Side-chain changes in a minibinder against a PH domain-containing protein

A phenylalanine on a helix lay at the heart of the site on the target, a PH domain-containing protein from Nitrobacteraceae. A proline and a leucine extended its nonpolar surface, with a glutamate and a tyrosine nearby. The 73-residue binder met this site through helices 3 and 4 and the loop between them. Nothing was measured in a laboratory: all structures and effects were computed predictions.

Target sequence: MSWDKPFREPIELPDGNTLVSLRDAGAYITQLSPSEHDAKEWQTAMHCLIEAADYGGPVSFARLGVAQALHRHQEKVFDPTRKRSRWRKPGLS

Starting binder sequence: PSLREALRAILRDFKRIRRRPGADPNAAIREAARIVNGYDDERLRKYFNAAAQLDVGPEEYADLIAELERYLQ

This is the structural model for those sequences.
């Protein structure tokens, strides 16, 4: 019974909550809007979670998949106009 | 070659690349995915295709090698 496996390090969400286990990450993904859920990054993450939970795949791949999806979601949706916020970035990127 | 023979060749290449400073494990994983996609094993195709979408670092690469060794045992 493997969906209770914890990540090596909890994954921090943009809102400050954390995902501790494979189950937490799977639940998070299933709650996303349909357009987000269908993104390649989130589908890759879900597949890595299933491999880790059900087929003995590396939990570190699942963690990486979720982290990459969060990063790409954040860049494309969460803050496209806030890249210019002076309290957020110094302006090098 | 059989799928098992192909996976053993992939494992050898992964280990070789791991020993080279500056080598790109992500390129090796993408090539492995391309090879595995030529075989009729849906689970392995999905596994390697997912791995090819990740920006794999040294820890994840070592885990992949260990898991492939276990699978081929």
């Amino acid at each position: 019974m493997s969906w209770d496996k914890p990540f090596r390090e909890p994954i921090e969400l943009p809102d400050g909550n954390t995902l501790v286990s494979l189950r937490d990450a799977g639940a998070y993904i299933t709650q996303l809007s349909p357009s987000e859920h269908d993104a390649k990054e989130w589908q890759t993450a879900m597949h890595c979670l299933i491999e880790a939970a059900d087929y003995g795949g590396p939990v570190s791949f699942a963690r990486l998949g979720v982290a990459q999806a969060l990063h790409r979601h954040q860049e494309k949706v969460f803050d496209p106009t806030r890249k210019r916020s002076r309290w957020r970035k110094p302006g090098l990127s | 070659p059989s799928l098992r023979e192909a996976l053993r060749a992939i494992l050898r290449d992964f280990k070789r690349i791991r020993r080279r400073p500056g080598a790109d494990p992500n390129a090796a994983i993408r090539e492995a995915a391309r090879i595995v996609n030529g075989y009729d094993d849906e689970r392995l195709r999905k596994y390697f295709n997912a791995a090819a979408q990740l920006d794999v670092g040294p820890e994840e690469y070592a885990d992949l090698i260990a898991e492939l060794e276990r699978y081929l045992q």

The first step, E59Y, replaced a helix 4 glutamate that formed a salt bridge with target R8. In the presence of E59Y, predicted binding appeared unaffected. The tyrosine hydrogen-bonded to R8 and lay against it and target S60, perhaps compensating for the lost charge pair. The parent sequence, meaning the best design so far, kept E59.

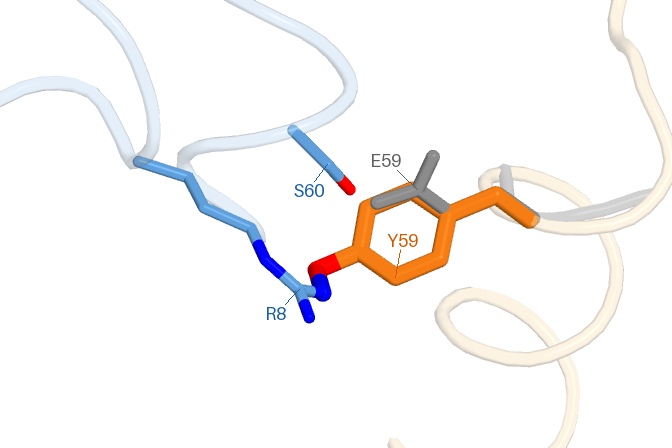
E59Y near target R8 and S60, with the old side chain in gray overlaid on the new pose, the new one in orange and target residues in blue. In every panel, a dashed line is a polar contact in that particular model; the text counts only contacts that most of the models share.

Y47F removed the hydroxyl from a helix 3 tyrosine that rested on target E51 and P58. With Y47F, the modelled complex seemed far more tightly bound. The ring also reached target F61, while binder A50 met target T44 and binder Q53 hydrogen-bonded to target K40. A ring with no hydroxyl to desolvate probably suited this largely nonpolar surface better. The variant became the parent sequence.

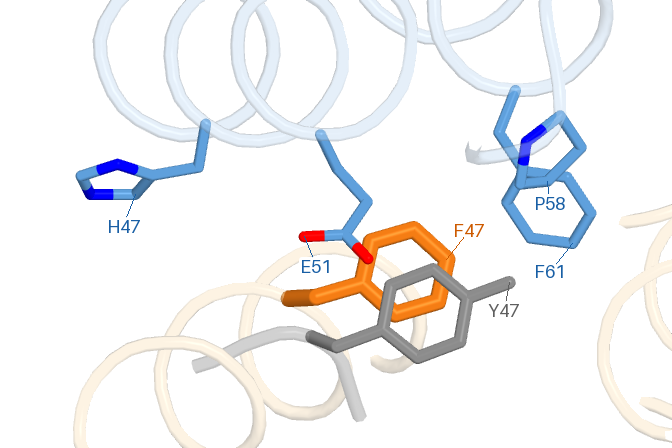
Y47F among target H47, E51, P58 and F61.

The next step combined R43H, Y61F and E67A. In helix 3, R43 had paired with target E51 and leaned on target Y55. In helix 4, Y61 had no lasting target contact, and E67 lay on target G57 and P58. With these mutations in place, the target was predicted to be engaged better than by the parent sequence. H43 hydrogen-bonded to E51, A67 touched G57, and binder F61 stayed off the interface. Binder I29 reached target F61, while Q53 lost its hydrogen bond to target K40. All three mutations were carried forward, though none could be credited individually.

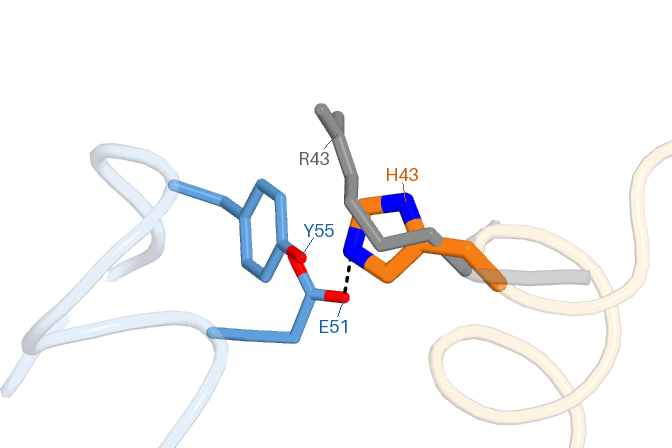
R43H beside target E51 and Y55.

L54V shortened a binder loop residue that sat against target F61 and L64. Once valine was substituted, the binder was predicted to bind far more loosely. V54 still touched both residues, but binder A50 left target T44. The shorter, β-branched side chain may have filled the space less well. Leucine was retained.

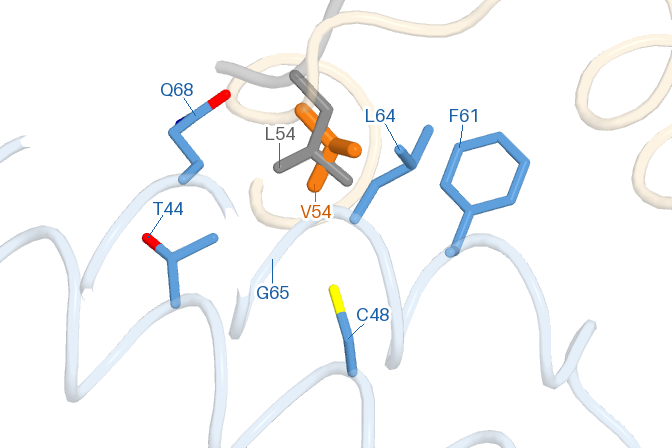
L54V with target F61, L64 and the surrounding residues.

E60V replaced a helix 4 glutamate that lay along target S60, F61 and L64. In the presence of E60V, computed binding appeared greatly diminished. Valine did not reach target L64, and the contacts of binder I29 with target F61 and binder A50 with target T44 disappeared. Added hydrophobicity apparently could not replace the reach and shape of glutamate, so E60 stayed.

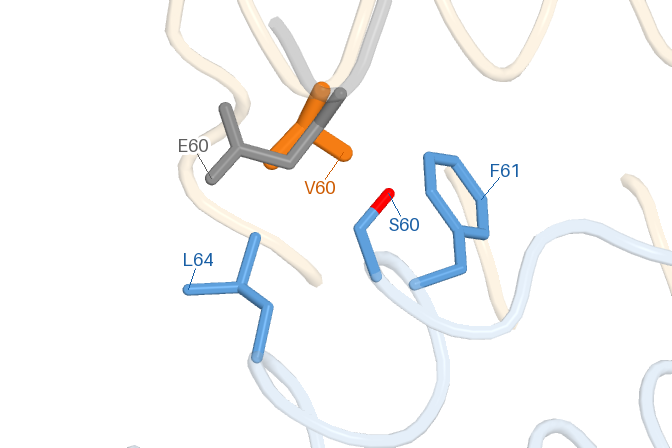
E60V against target S60, F61 and L64.

A51G removed a helix 3 methyl group that touched target F61. With A51G, the modelled complex seemed about as tightly bound. Glycine only grazed the ring, and the binder's I29 and A50 contacts lapsed again, suggesting that their loss need not be costly in itself. The parent sequence was unchanged.

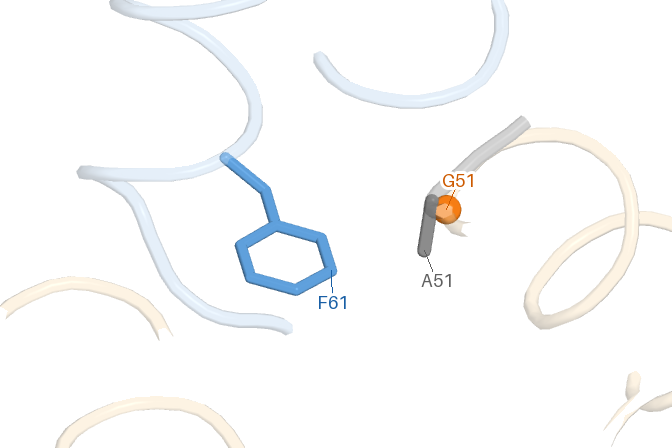
A51G next to target F61.

H43W replaced the histidine that hydrogen-bonded to target E51 and rested on target Y55. With H43W in place, the target was predicted to be engaged worse than by the parent sequence. Tryptophan touched both residues but made no hydrogen bond, so a larger ring was probably a poor exchange for a polar link to the carboxylate. The mutation was dropped.

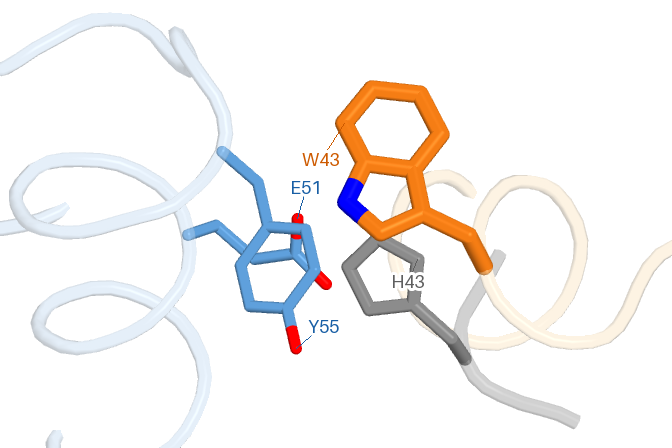
H43W beside target E51 and Y55.

A51T, D55E and E60D came together. A51 had touched target F61, the loop residue D55 had made a backbone hydrogen bond to target Q68, and E60 had spanned target S60, F61 and L64. Once all three were introduced, the binder was predicted to bind much more loosely. T51 and E55 preserved the old contacts, but D60 reached only F61. Shortening position 60 was a plausible cause, given E60V, although crowding by threonine could not be excluded. None was kept.

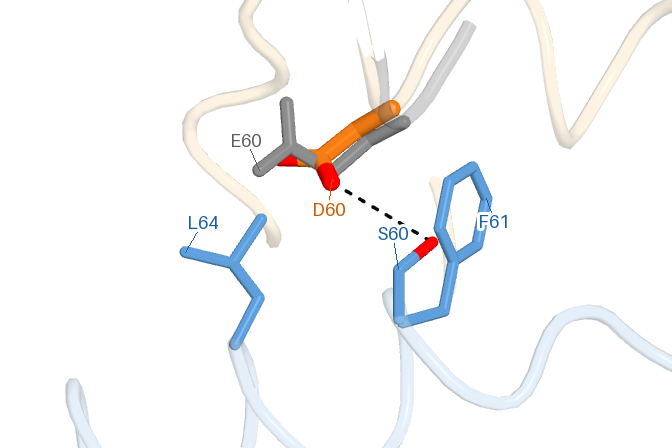
E60D with target S60, F61 and L64.

H43R returned arginine to the position where histidine hydrogen-bonded to target E51 and touched target Y55. In the presence of H43R, predicted binding appeared enhanced. Arginine restored the salt bridge while still lying on Y55, and its positive charge probably suited the carboxylate better. This implied that the earlier triple mutation owed its gain to Y61F, E67A or both. R43 joined them in the parent sequence.

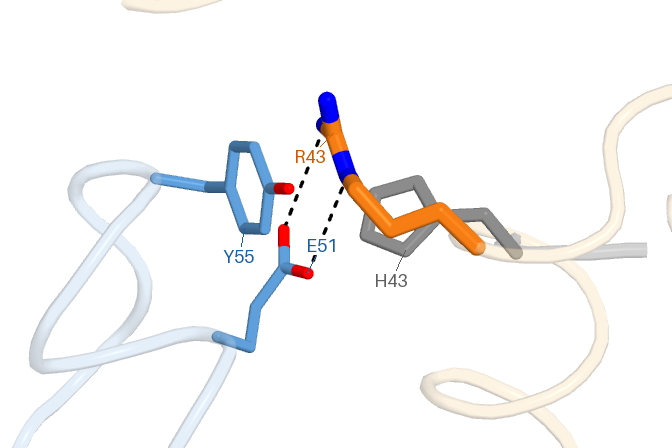
H43R beside target E51 and Y55.

A50G trimmed the helix 3 alanine that met target T44. With A50G, the modelled complex seemed just as tightly bound. Glycine scarcely reached T44, but binder R43 settled against target E51 and binder F47 against target C48, possibly offsetting the loss. Alanine remained.

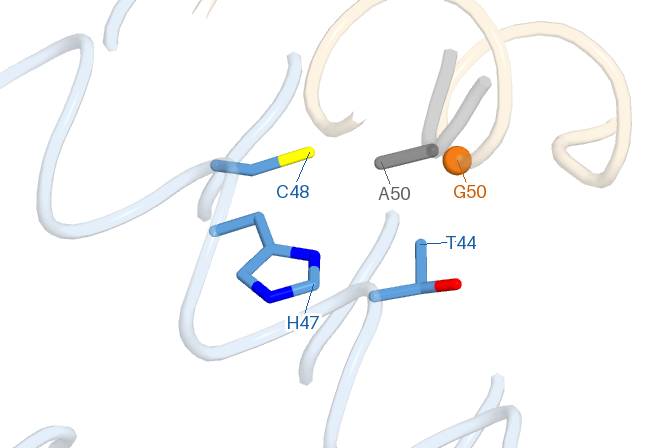
A50G near target T44, H47 and C48.

Another step joined D55N, L64F and Q73A. The backbone of D55 had bonded to target Q68, binder L64 in helix 4 had touched target F61, and the terminal Q73 had no stable partner on the target. With these in place, the target was predicted to be engaged about as well as by the parent sequence. N55 kept the backbone bond, which should need no particular side chain, and F64 still met F61, although binder I29 no longer did. The mutations were not carried forward.

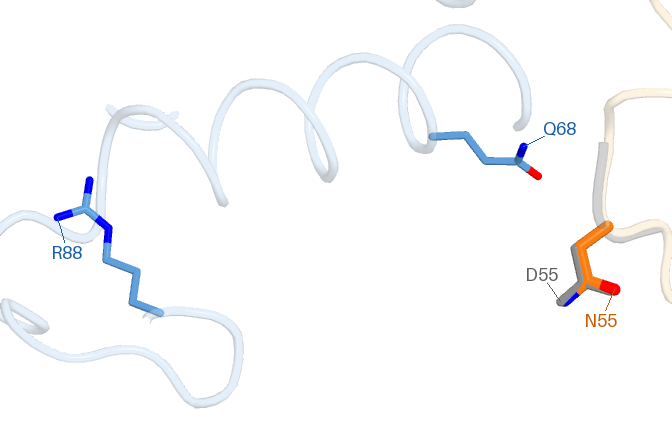
D55N with target Q68 and R88.

K46R exchanged one basic residue for another where helix 3 lay against target H47. Once arginine was installed, the binder was predicted to bind much as before. It made the same contact, apparently gaining nothing from its guanidinium group, and the parent sequence kept lysine.

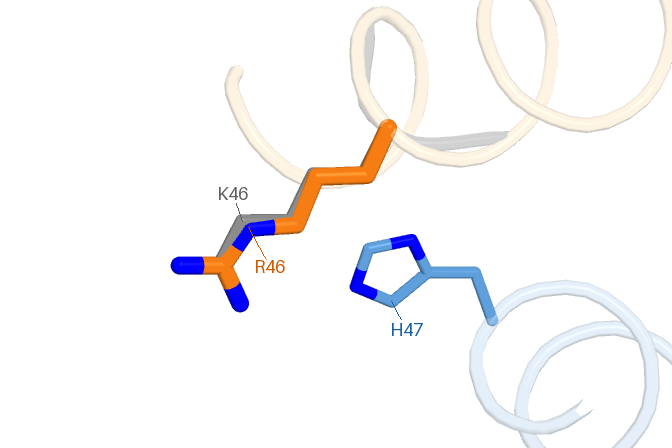
K46R next to target H47.

R43F put an aromatic ring in place of the arginine that paired with target E51 and leaned on target Y55. In the presence of R43F, computed binding appeared sharply diminished. Phenylalanine touched both but offered the carboxylate neither a charge nor a hydrogen bond, the likely reason for the decline. Arginine was retained.

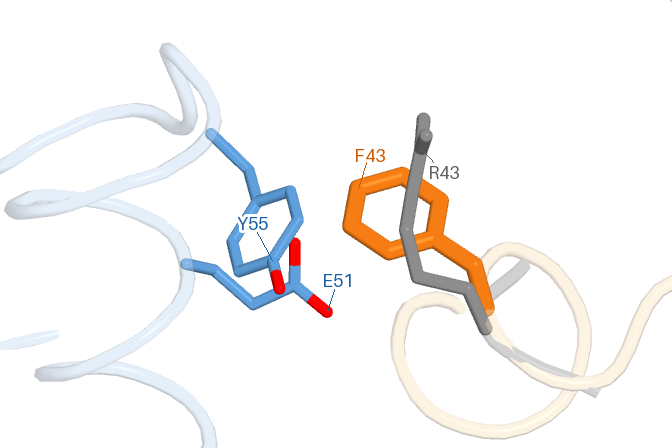
R43F near target E51 and Y55, with the old binder overlaid on the new pose.

K46E, F47L and D55N were then combined. K46 had touched target H47, F47 had covered target E51, P58 and F61, and the D55 backbone had bonded to target Q68. With these mutations, the modelled complex seemed more loosely bound. E46 hydrogen-bonded to H47 but brought a negative charge close to E51, L47 reached only P58, and N55 kept its bond. Repulsion, loss of the ring or both could have been responsible. The set was discarded.

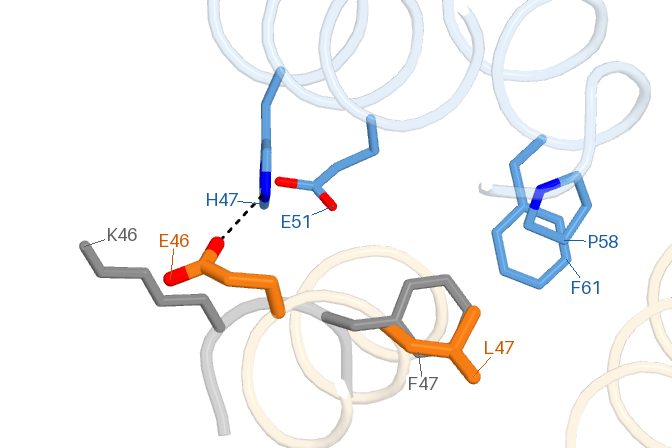
F47L and K46E among target H47, E51, P58 and F61, with the old binder overlaid on the new pose.

K46L removed the charge from the side chain resting on target H47. With K46L in place, the target was predicted to be engaged as well as by the parent sequence. Leucine kept that contact, though binder D55 lost its bond to target Q68. Position 46 thus seemed not to require a positive charge. The parent sequence stood.

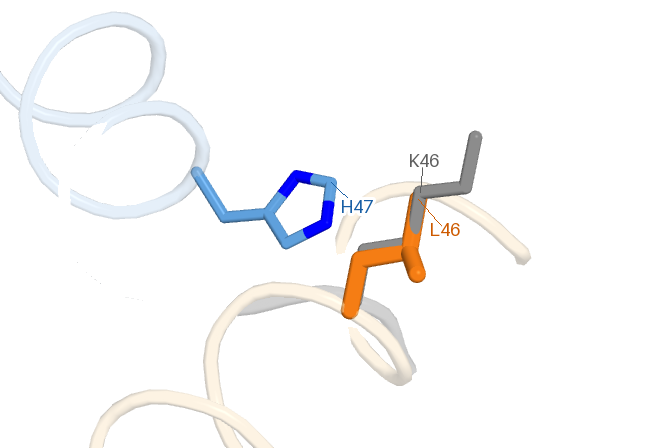
K46L next to target H47.

R43I placed a branched hydrocarbon where arginine had met target E51 and Y55. Once isoleucine was substituted, the binder was predicted to bind far more loosely. I43 found no lasting contact, the binder shifted on the target, and binder R70 lost a hydrogen bond to the backbone of target G56. Arginine may therefore have helped to position the binder, and it stayed.

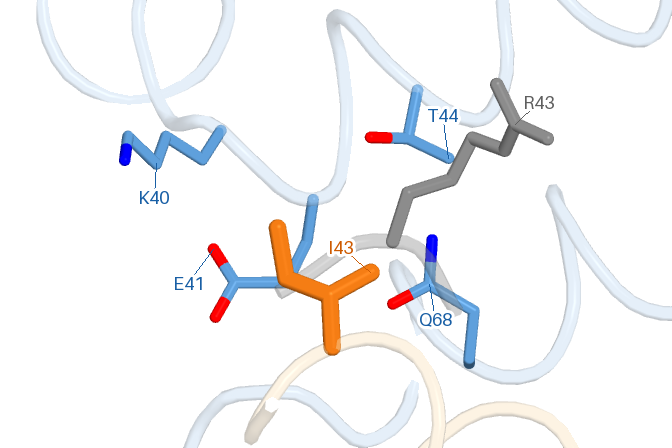
R43I with target K40, E41, T44 and Q68, the old binder overlaid on the new pose.

R43K, E60Y and A67F were made together. R43 had paired with target E51 and touched target Y55, E60 had lain on target F61 and L64, and A67 had only brushed the target loop from G56 to P58. In the presence of these mutations, predicted binding appeared greatly diminished. Both new rings made contact, but K43, despite its charge, touched only Y55. The missing salt bridge was a likely contributor, though its effect could not be separated from that of the added bulk. None was kept.

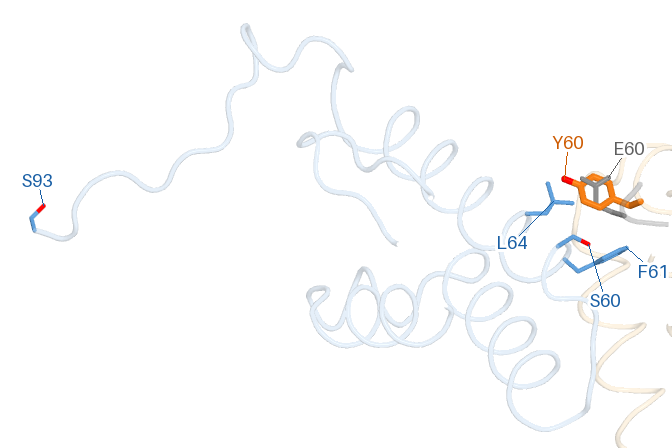
E60Y with target S60, F61, L64 and S93.

The best design overall was the one produced by H43R. It differed from the start by Y47F, Y61F and E67A, had a confidently modelled interface, and was predicted to bind far better.

Final binder sequence: PSLREALRAILRDFKRIRRRPGADPNAAIREAARIVNGYDDERLRKFFNAAAQLDVGPEEFADLIAALERYLQ

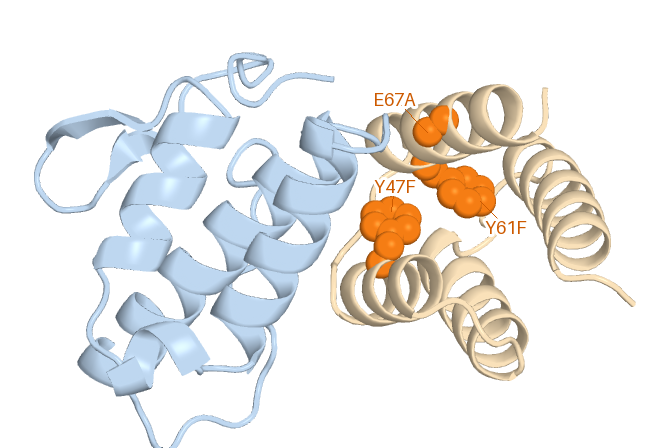
The final complex, with the target in pale blue, the binder in pale orange, and the Y47F, Y61F and E67A side chains as orange spheres.

The predictions favored a binder that surrounded target F61 with well-fitted side chains and supplied a charged partner for target E51. On the binder, that meant phenylalanine rather than tyrosine at 47, leucine at 54, glutamate lying across target F61 and L64 at 60, and arginine at 43. Histidine was a lesser substitute at 43, and hydrophobic residues there were disfavored. Binder F61 and A67 were favored as a pair, with their separate contributions unresolved.

Binder positions 46, 50, 51 and 59 tolerated the single mutations tried, and 55, 64 and 73 tolerated a joint change. The changes to avoid, according to the predictions, were valine at 54 or 60 and any loss of the salt bridge from 43. Combined mutations also argued, less certainly, against an acidic residue at 46 near target E51, a smaller side chain at 47, aspartate at 60, and bulky rings at 60 and 67.